# Shaping a minibinder against Cas2

A phenylalanine sat on one of the strands of the CRISPR-associated endonuclease Cas2 from Selenomonas, presenting its aromatic ring to a designed binder of 76 residues. Around it lay a mixed surface of hydrophobic side chains, charged groups and accessible backbone. Every structure and binding outcome described here was computed, and none was measured.

Target sequence: MKFLIGYDIAGNRARSRVAKYLEGKAYRIQYSVFLFDGTEREAQEIRAALLALTEAEEGRALFMAPMCEACSARIWKVGKMKEEAEVFIVA

Starting binder sequence: NNNPEEVSEEEAKRILFDFAEQYLRLVGKEIGLSEKEIEFFIEKARHLSNDGLTAAIRASAEEDSLKEFLKKLAAQ

The predicted pose of the binder on its target:
Amino acid sequence: MKFLIGYDIAGNRARSRVAKYLEGKAYRIQYSVFLFDGTEREAQEIRAALLALTEAEEGRALFMAPMCEACSARIWKVGKMKEEAEVFIVA
Amino acid sequence: NNNPEEVSEEEAKRILFDFAEQYLRLVGKEIGLSEKEIEFFIEKARHLSNDGLTAAIRASAEEDSLKEFLKKLAAQ
């Protein structure tokens, strides 16, 4: 099963630890966005690790979105993302 | 899964769009969009940047957030 994982973390040390952790398990597709291919059990372990690595980070934002057509699984999310991305049409 | 090299911007867009479409269909239906409205927003999403697609996926975590995102998307 595929999971999209993203984060917005202000602290440089915590952000580096998250990136290093995810680089060992997942495929980086953007600066703060990774694609993980694995089991639900492994995804739960990743969520627990992300929470532990960012425990001291005020205003941390984390999300994990499974890709599953047959499931009604919702996006796991902690905190609000700082980025209120402008919606742009790219030609 | 071995990916020691960079993901192309085009490959990242394919991945992000697939996730965005799945969640637009799932959560769009939950907030009461018709099939026509969902297809309209998917077509708009095809033209988003990779940051815009990531924002669409994040907005889908909560119904009110998705509604706000879709209002902005429609205004473009």
């Amino acid at each position: 099963m595929k999971f999209l994982i993203g984060y917005d973390i202000a602290g440089n040390r915590a952000r580096s630890r998250v990136a290093k952790y995810l680089e060992g398990k997942a495929y980086r597709i953007q600066y703060s966005v990774f694609l993980f291919d694995g089991t639900e059990r492994e995804a739960q372990e990743i969520r627990a690790a992300l929470l532990a690595l960012t425990e001291a980070e005020e205003g941390r934002a984390l999300f994990m979105a499974p890709m599953c057509e047959a499931c009604s699984a919702r996006i796991w999310k902690v905190g609000k993302m700082k980025e209120e991305a402008e919606v742009f049409i790219v030609a | 899964n071995n990916n020691p090299e960079e993901v192309s911007e085009e490959e990242a867009k394919r991945i992000l769009f697939d996730f965005a479409e799945q969640y637009l269909r799932l959560v769009g239906k939950e907030i009461g969009l018709s099939e026509k409205e969902i297809e309209f927003f998917i077509e708009k999403a095809r033209h988003l940047s990779n940051d815009g697609l990531t924002a669409a996926i994040r907005a889908s975590a909560e119904e009110d957030s998705l509604k706000e995102f879709l209002k902005k998307l429609a205004a473009q």

The binder approached mainly through two helices. Helix 1 ran across the target's I29, L35 and L4 toward the loop bearing M67, while helix 3 covered that phenylalanine, F63, and reached the target's M81 and E83. All mutations were made in the binder. Each mutant was built from the best design so far, called the baseline, and compared with it.

## Helix 1 and its neighbors

The first mutant was N1G/D18L. N1, at the binder's tip, had no lasting contact with the target, and D18 in helix 1 only grazed the target's M67. The pair seemed to hurt predicted binding severely. No reliable pose emerged, and such meager original contacts did not explain the loss.

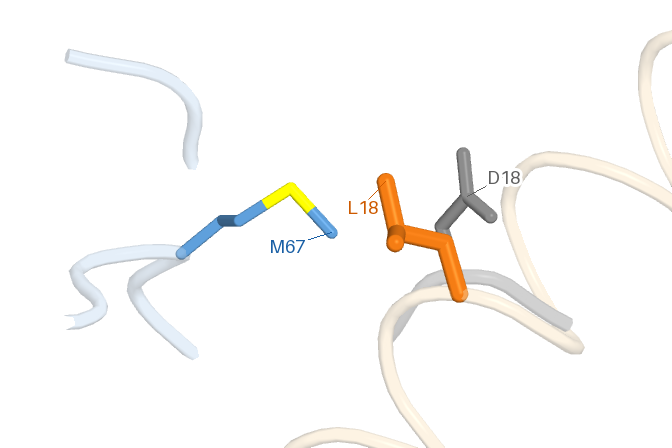
D18L overlaid on the earlier pose, with the old side chain in gray, the new one in orange and the target's M67 in blue. These views use one predicted model apiece and draw its polar contacts as dashes; only those that persist from model to model count as bonds in the text.

In N3M/I15Y/Y23N, the loop residue N3 had brushed the target's Y27. In helix 1, I15 had packed against the target's I29 and L35, and Y23 had covered A65, P66 and I75 while hydrogen-bonding to the P66 backbone. This mutant was expected to bind less tightly than the baseline. M3 made no steady contact, Y15 kept only L35, and N23 kept only I75. The binder's L16 gained the target's Q30, but thinner packing at two helix positions probably outweighed this.

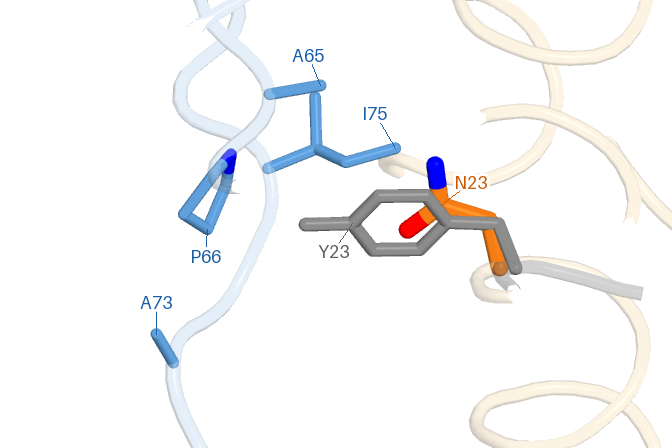
Y23N beside the target's A65, P66, A73 and I75.

D51P/A61M altered helix 3, where D51 had lain near the like-charged E83 of the target and A61 had rested on its I75 and K77. With these mutations, modelled binding appeared unaffected, and the baseline stayed. P51 removed the like-charge pairing and grazed the target's Q30, while M61 added F63 to the alanine's partners. Either both changes mattered little or their effects cancelled.

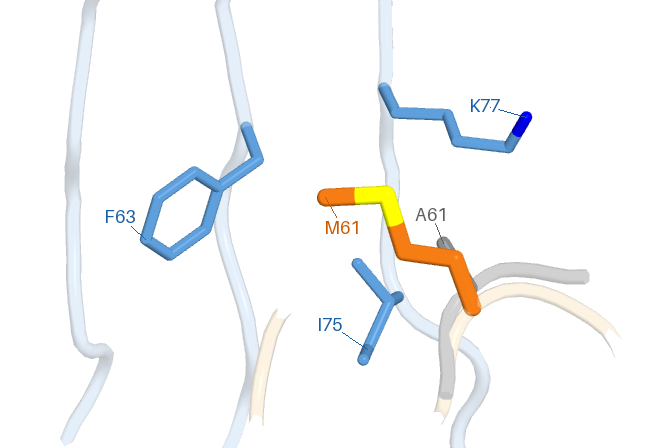
A61M with the target's F63, I75 and K77.

N3S/Y23M again replaced the asparagine near the target's Y27 and the tyrosine bonded to its P66 backbone. The pair seemed not to matter for predicted binding and was not kept. S3 had no steady partner, M23 lightly touched the target's P66, A73 and I75, and the binder's F19 gained packing on P66. The tyrosine's hydrogen bond was thus apparently dispensable here, perhaps because a flexible hydrophobic replacement and the neighboring ring compensated.

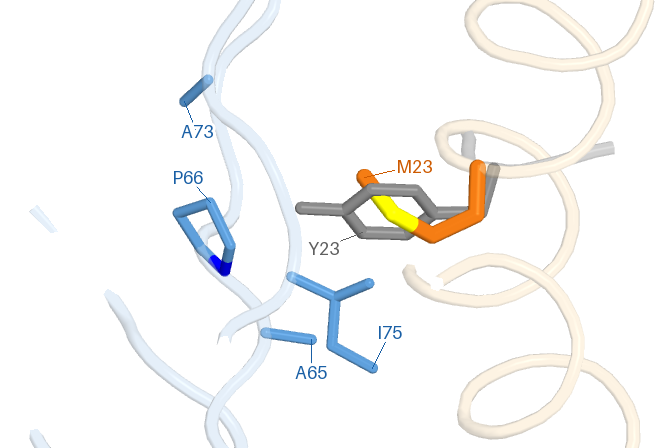
Y23M with the target's A65, P66, A73 and I75.

## Helix 3 and the target's C-terminal stretch

H47I/L48V/A55W changed residues facing the end of the target chain. H47 in helix 2 had skimmed the target's F88, I89 and V90, the loop residue L48 had packed on V87 and F88, and A55 in helix 3 had just reached A85. The mutant was predicted to bind far less tightly than the baseline, and it could not be placed with confidence. Two β-branched residues and a bulky indole may have strained the local structure, but their effects could not be separated.

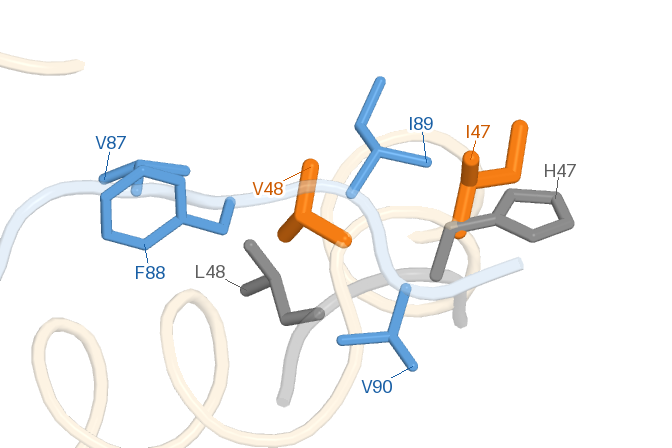
L48V and H47I overlaid on the earlier pose, near the target's V87, F88, I89 and V90.

In N1L/E11D/R58T, N1 had been free of the target and E11 in helix 1 had grazed its Y27. R58 in helix 3 had packed on the target's F63 and M81 and formed a salt bridge with E83. Computed binding appeared greatly diminished, with no dependable pose. Threonine may have been too short to cover the F63 and M81 surface, although the other mutations could have contributed.

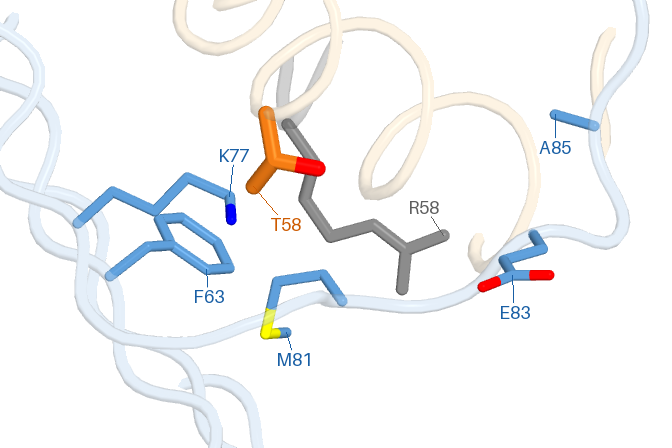
R58T among the target's F63, K77, M81, E83 and A85.

A55Y/R58I replaced the alanine near the target's A85 and the same arginine that spanned F63, M81 and E83. The pair seemed to help predicted binding greatly, and this mutant became the baseline. Y55 packed against the target's E83, while I58 preserved the contacts with F63 and M81 without a salt bridge. A compact hydrocarbon side chain probably suited that nonpolar patch, and the tyrosine ring extended the covered surface. Neither mutation was tested alone.

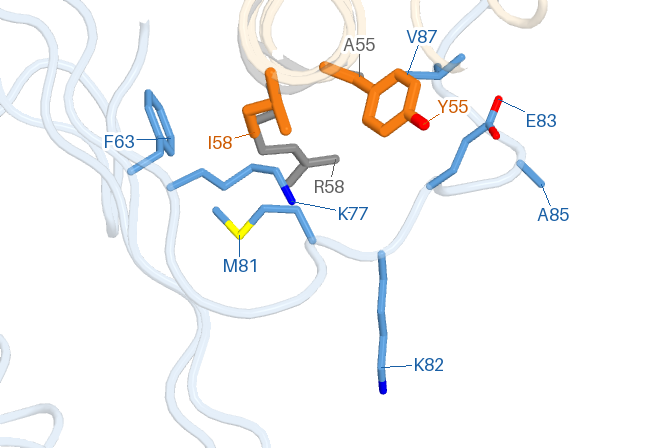
R58I and A55Y with target residues including F63, M81, E83 and A85.

P4E/Y55A/I58R changed a loop proline that had no steady contact, and reversed the two residues now lying on the target's E83, F63 and M81. The mutant was expected to bind much less tightly than the baseline. E4 grazed the target's Y27, A55 had no stable partner, and R58 packed on F63 and M81 without recovering its salt bridge. This supported the value of the tyrosine and isoleucine as a pair, though P4E clouded the comparison.

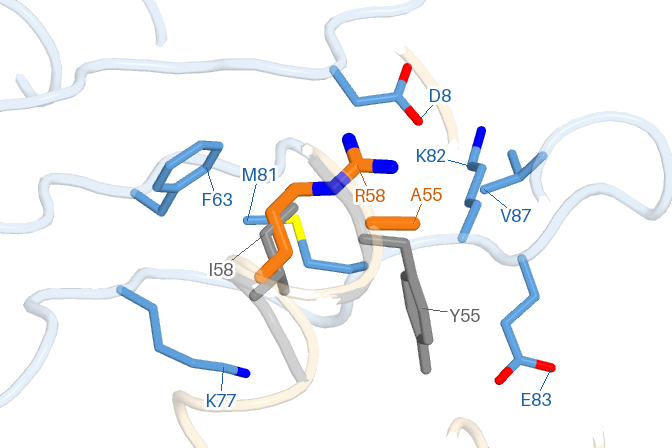
I58R and Y55A with target residues including F63, M81 and E83.

## The length of helix 1 and its leading loop

In E6A/Y23L, the loop residue E6 had lightly touched the target's R28, and Y23 had packed on A65 and I75 while bonding to the P66 backbone. Modelled binding appeared diminished. A6 lost its contact and L23 merely brushed the target's A65. The binder's Q22 also lost its hydrogen bond to P66, although Q76 gained the target's F88. Like asparagine, leucine may have lacked the reach that tyrosine and methionine offered at position 23.

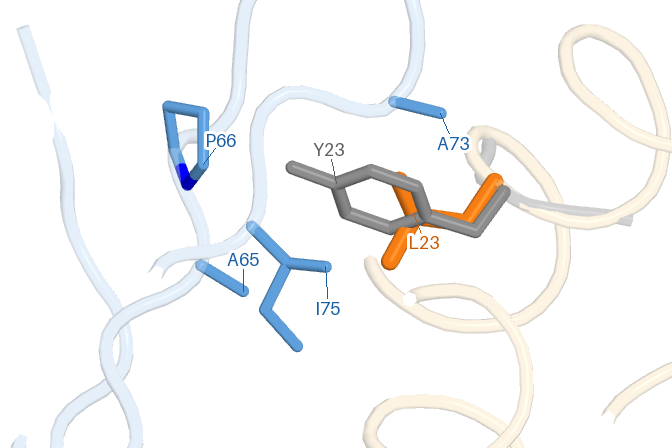
Y23L beside the target's A65, P66, A73 and I75.

Q22E/A61D introduced two acids. Q22 had hydrogen-bonded to the backbone of the target's P66 and C68 and packed on M67, and A61 had rested on I75 and K77. The pair seemed to hurt predicted binding. E22 retained M67 but neither hydrogen bond, and D61 kept the alanine's partners without forming a salt bridge to K77. Both charges probably paid a cost for shedding water and gained little in return.

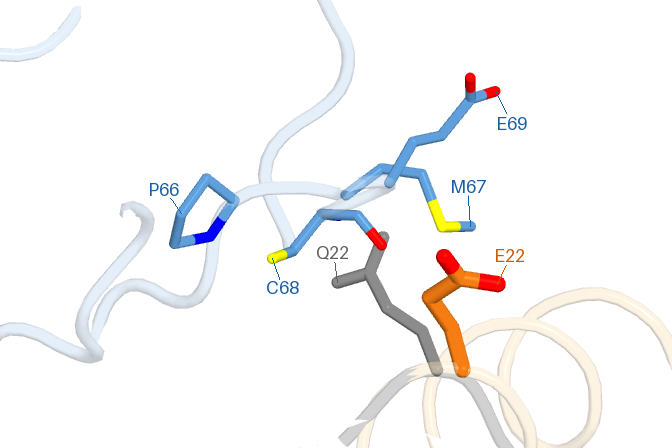
Q22E against the target's P66, M67, C68 and E69.

In V7Y/L26Q/L73F, the loop residue V7 had packed on the target's I29, L26 in helix 1 had no regular partner, and L73 in helix 4 had skimmed the target's F88. The mutant was predicted to bind far more weakly than the baseline and had no trustworthy pose. Larger rings might have crowded I29 or the binder's own core, but no contacts were available to check this.

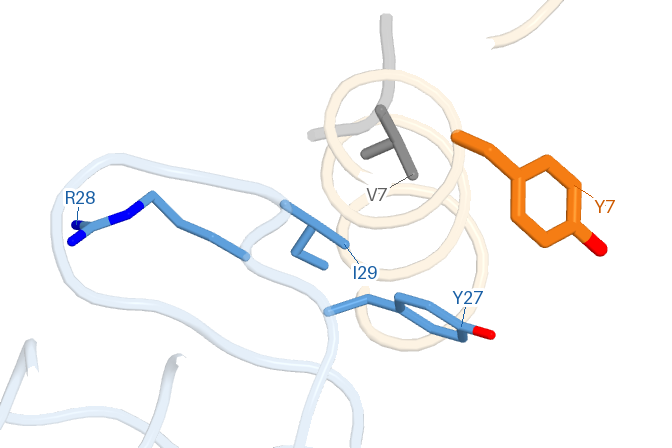
V7Y overlaid on the earlier pose, near the target's Y27, R28 and I29.

E9M/H47Y replaced a helix 1 glutamate that barely reached the target's Q30 and the histidine now packed on its V90. In their presence, computed binding appeared sharply diminished, and the pose became uncertain. These modest contacts offered no clear explanation.

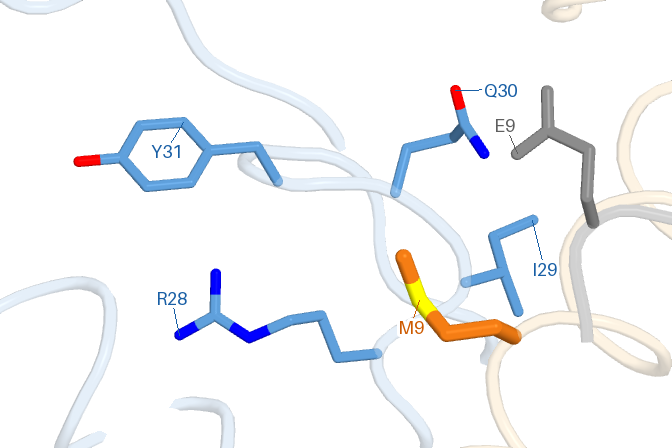
E9M overlaid on the earlier pose, near the target's R28, I29, Q30 and Y31.

E5R/F19Q changed a loop residue that brushed the target's Y27 and a helix 1 ring nestled among its K2, F3, L4, L35, A65 and M67. The pair seemed to hurt predicted binding badly, leaving no credible pose. The likeliest cause was a polar amide taking the place of an aromatic ring in a largely hydrophobic hollow, though E5R was not excluded.

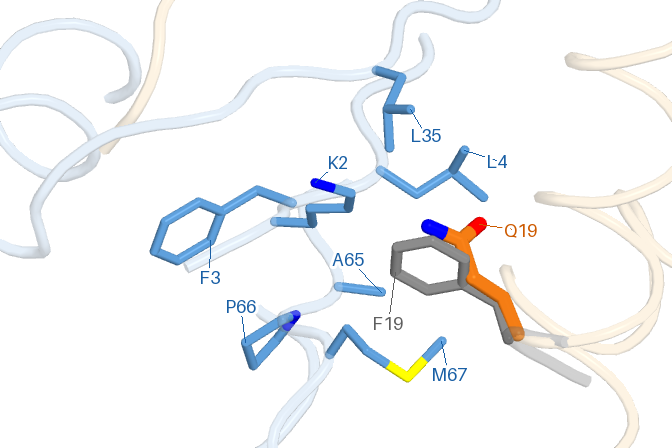
F19Q overlaid on the earlier pose, among target residues including F3, L4, L35 and M67.

F19L/Y23F/H47Q altered that same ring, the tyrosine bonded to the target's P66, and the histidine on its V90. This mutant was expected to bind far less tightly than the baseline, and it too lacked a reliable pose. Leucine was hydrophobic but perhaps too small for the hollow. Losing the Y23 hydrogen bond was a weaker explanation, since Y23M had been tolerated. H47 remained a suspect, because every mutant that changed it had lost its pose.

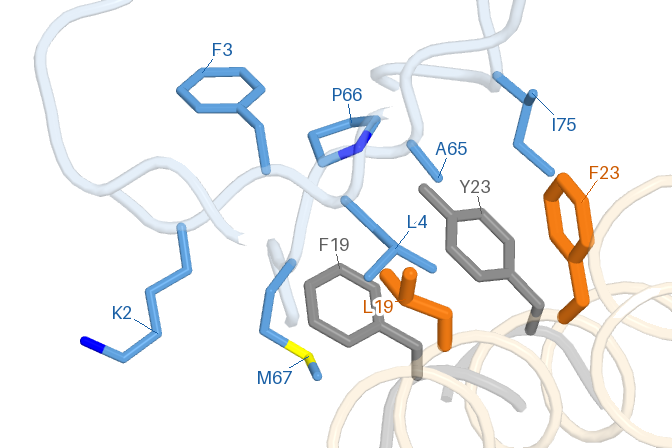
F19L and Y23F overlaid on the earlier pose, with target residues including L4, P66, M67 and I75.

## Helix 4 and the edge of the site

In E6Q/L73R, both original residues had made only glancing contacts, E6 with the target's R28 and L73 with its F88. Modelled binding appeared greatly diminished. Q6 still grazed R28, R73 found no steady partner, and the pose shifted. The binder's Y55 gained the target's M81, while the target's K77 left A61 for I58 and E62. A charge in place of leucine may have disturbed how helix 4 supported the binding face.

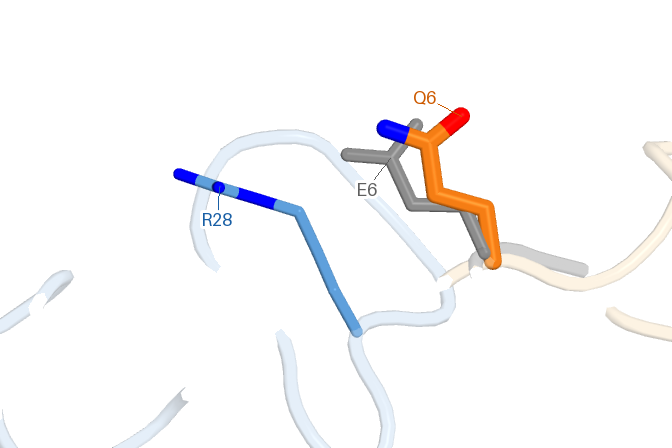
E6Q beside the target's R28.

Y55S/F69H replaced the tyrosine on the target's E83 and a helix 4 phenylalanine on its F88. The pair seemed to hurt predicted binding considerably. S55 hydrogen-bonded to the E83 backbone and H69 packed on the target's I89. The pose moved, bringing the binder's A56 onto F88 and its L66 and L73 onto I89. These new contacts apparently did not make up for the two large rings.

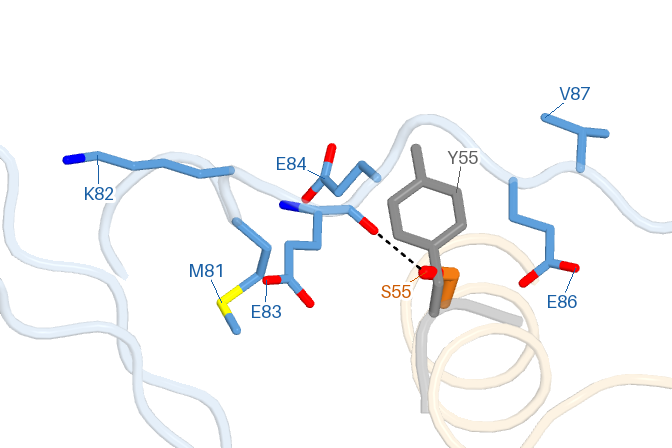
Y55S with target residues including M81, K82, E83 and V87.

## The target's M67 loop and F63 patch

In Q22L/L26E/E62D, Q22 had packed on the target's M67 and bonded to the backbone of P66 and C68, while L26 and the loop residue E62 had no persistent contacts. The mutant was predicted to bind more tightly and became the new baseline. L22 gave up the hydrogen bonds but packed along the target's M67, C68 and E69. E26 stayed free, and D62 just touched the target's K77. Broader nonpolar packing at position 22 was the most evident explanation, and it fitted the earlier result with glutamate, but the credit belonged to all three mutations together.

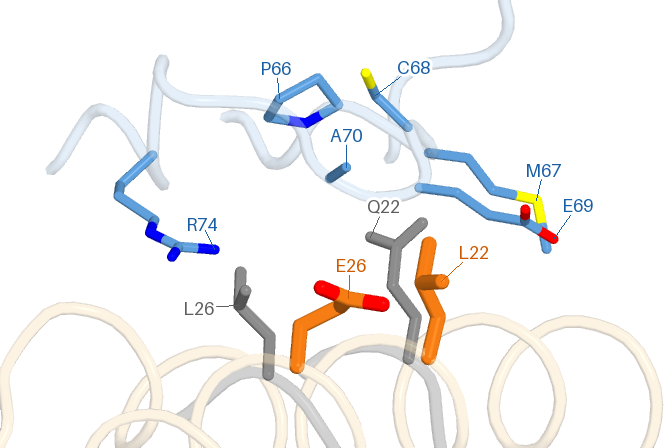
Q22L and L26E with target residues including M67, C68, E69 and R74.

P4G/T54I/S60A changed the contact-free loop proline and two helix 3 residues, T54 on the target's F63 and S60 at the edge of its I75. Computed binding appeared greatly diminished. G4 stayed free, I54 still packed on F63, and A60 grazed the target's S72 and I75. The binder's N50 even gained a hydrogen bond to the target's Q30, and Y55 gained packing on K82. The contacts alone did not account for the decline.

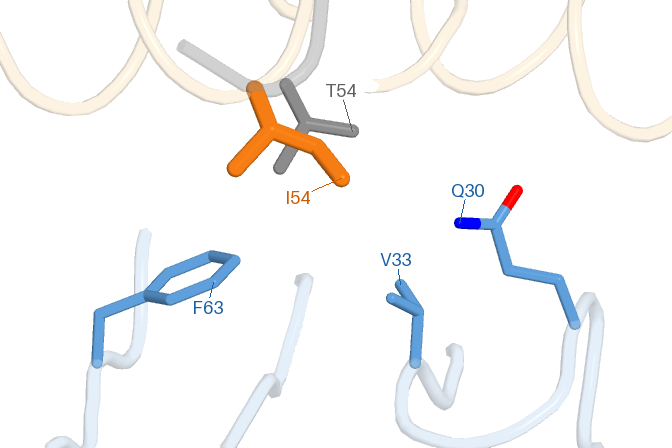
T54I with the target's Q30, V33 and F63.

P4G/S60A replaced the same free proline and the serine near the target's I75, but left T54 intact. The pair seemed to hurt predicted binding, though less than the triple mutant had. G4 and A60 behaved as before, and the binder's E26 gained packing on the target's A70 and hydrogen bonds to the backbone of A70 and C71. These gains left the loss unexplained. The comparison did isolate T54I as a further cost, perhaps because a small polar residue better suited a position near the target's Q30.

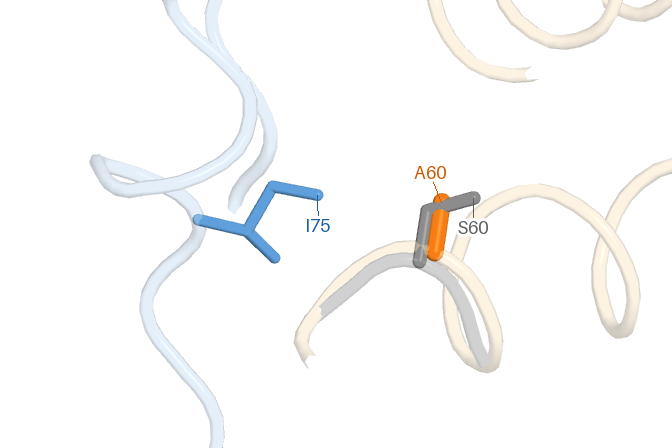
S60A beside the target's I75.

## The assembled interface

The best design overall carried Q22L/L26E/A55Y/R58I/E62D. It was predicted to bind far better than the starting design, with a confidently modelled interface in which Y55 now rested on the target's A85.

Final binder sequence: NNNPEEVSEEEAKRILFDFAELYLREVGKEIGLSEKEIEFFIEKARHLSNDGLTYAIIASADEDSLKEFLKKLAAQ

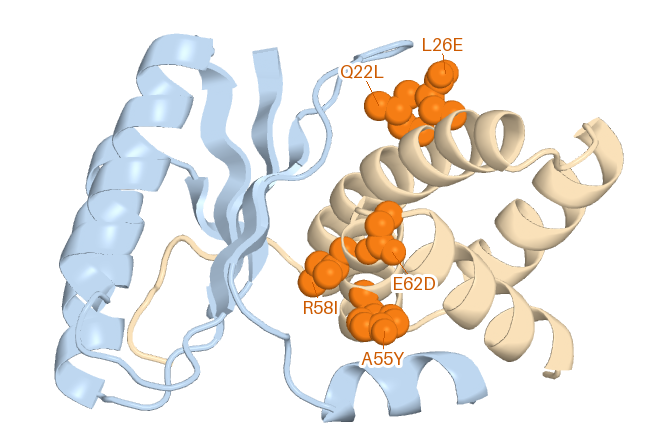
The final complex, with the target in pale blue, the binder in pale orange and the side chains that differ from the start as orange spheres.

The predictions favored hydrophobic coverage by both main helices. On helix 1, they favored a phenylalanine at position 19 over the target's L4, L35 and M67, and a leucine at 22 along the M67 loop. Position 23 suited a long side chain, tyrosine or methionine, reaching toward the target's P66 and I75. The binder's V7, A12, I15 and L16 covered the target's I29, and its E30 formed a salt bridge with the target's R74, although most of these were never varied.

On helix 3, the predictions favored isoleucine at 58 against the target's F63 and M81, together with tyrosine at 55, and preferred threonine to isoleucine at 54. Position 61 accepted alanine or methionine beside the target's I75.

They disfavored mutants that shrank F19 or Y55, put acids at 22 and 61, or disturbed H47, F69 or L73, though each of those changes came with others. Across this site, well-fitted packing appeared to count for more than any single hydrogen bond or salt bridge, and extra contacts did not by themselves improve predicted binding.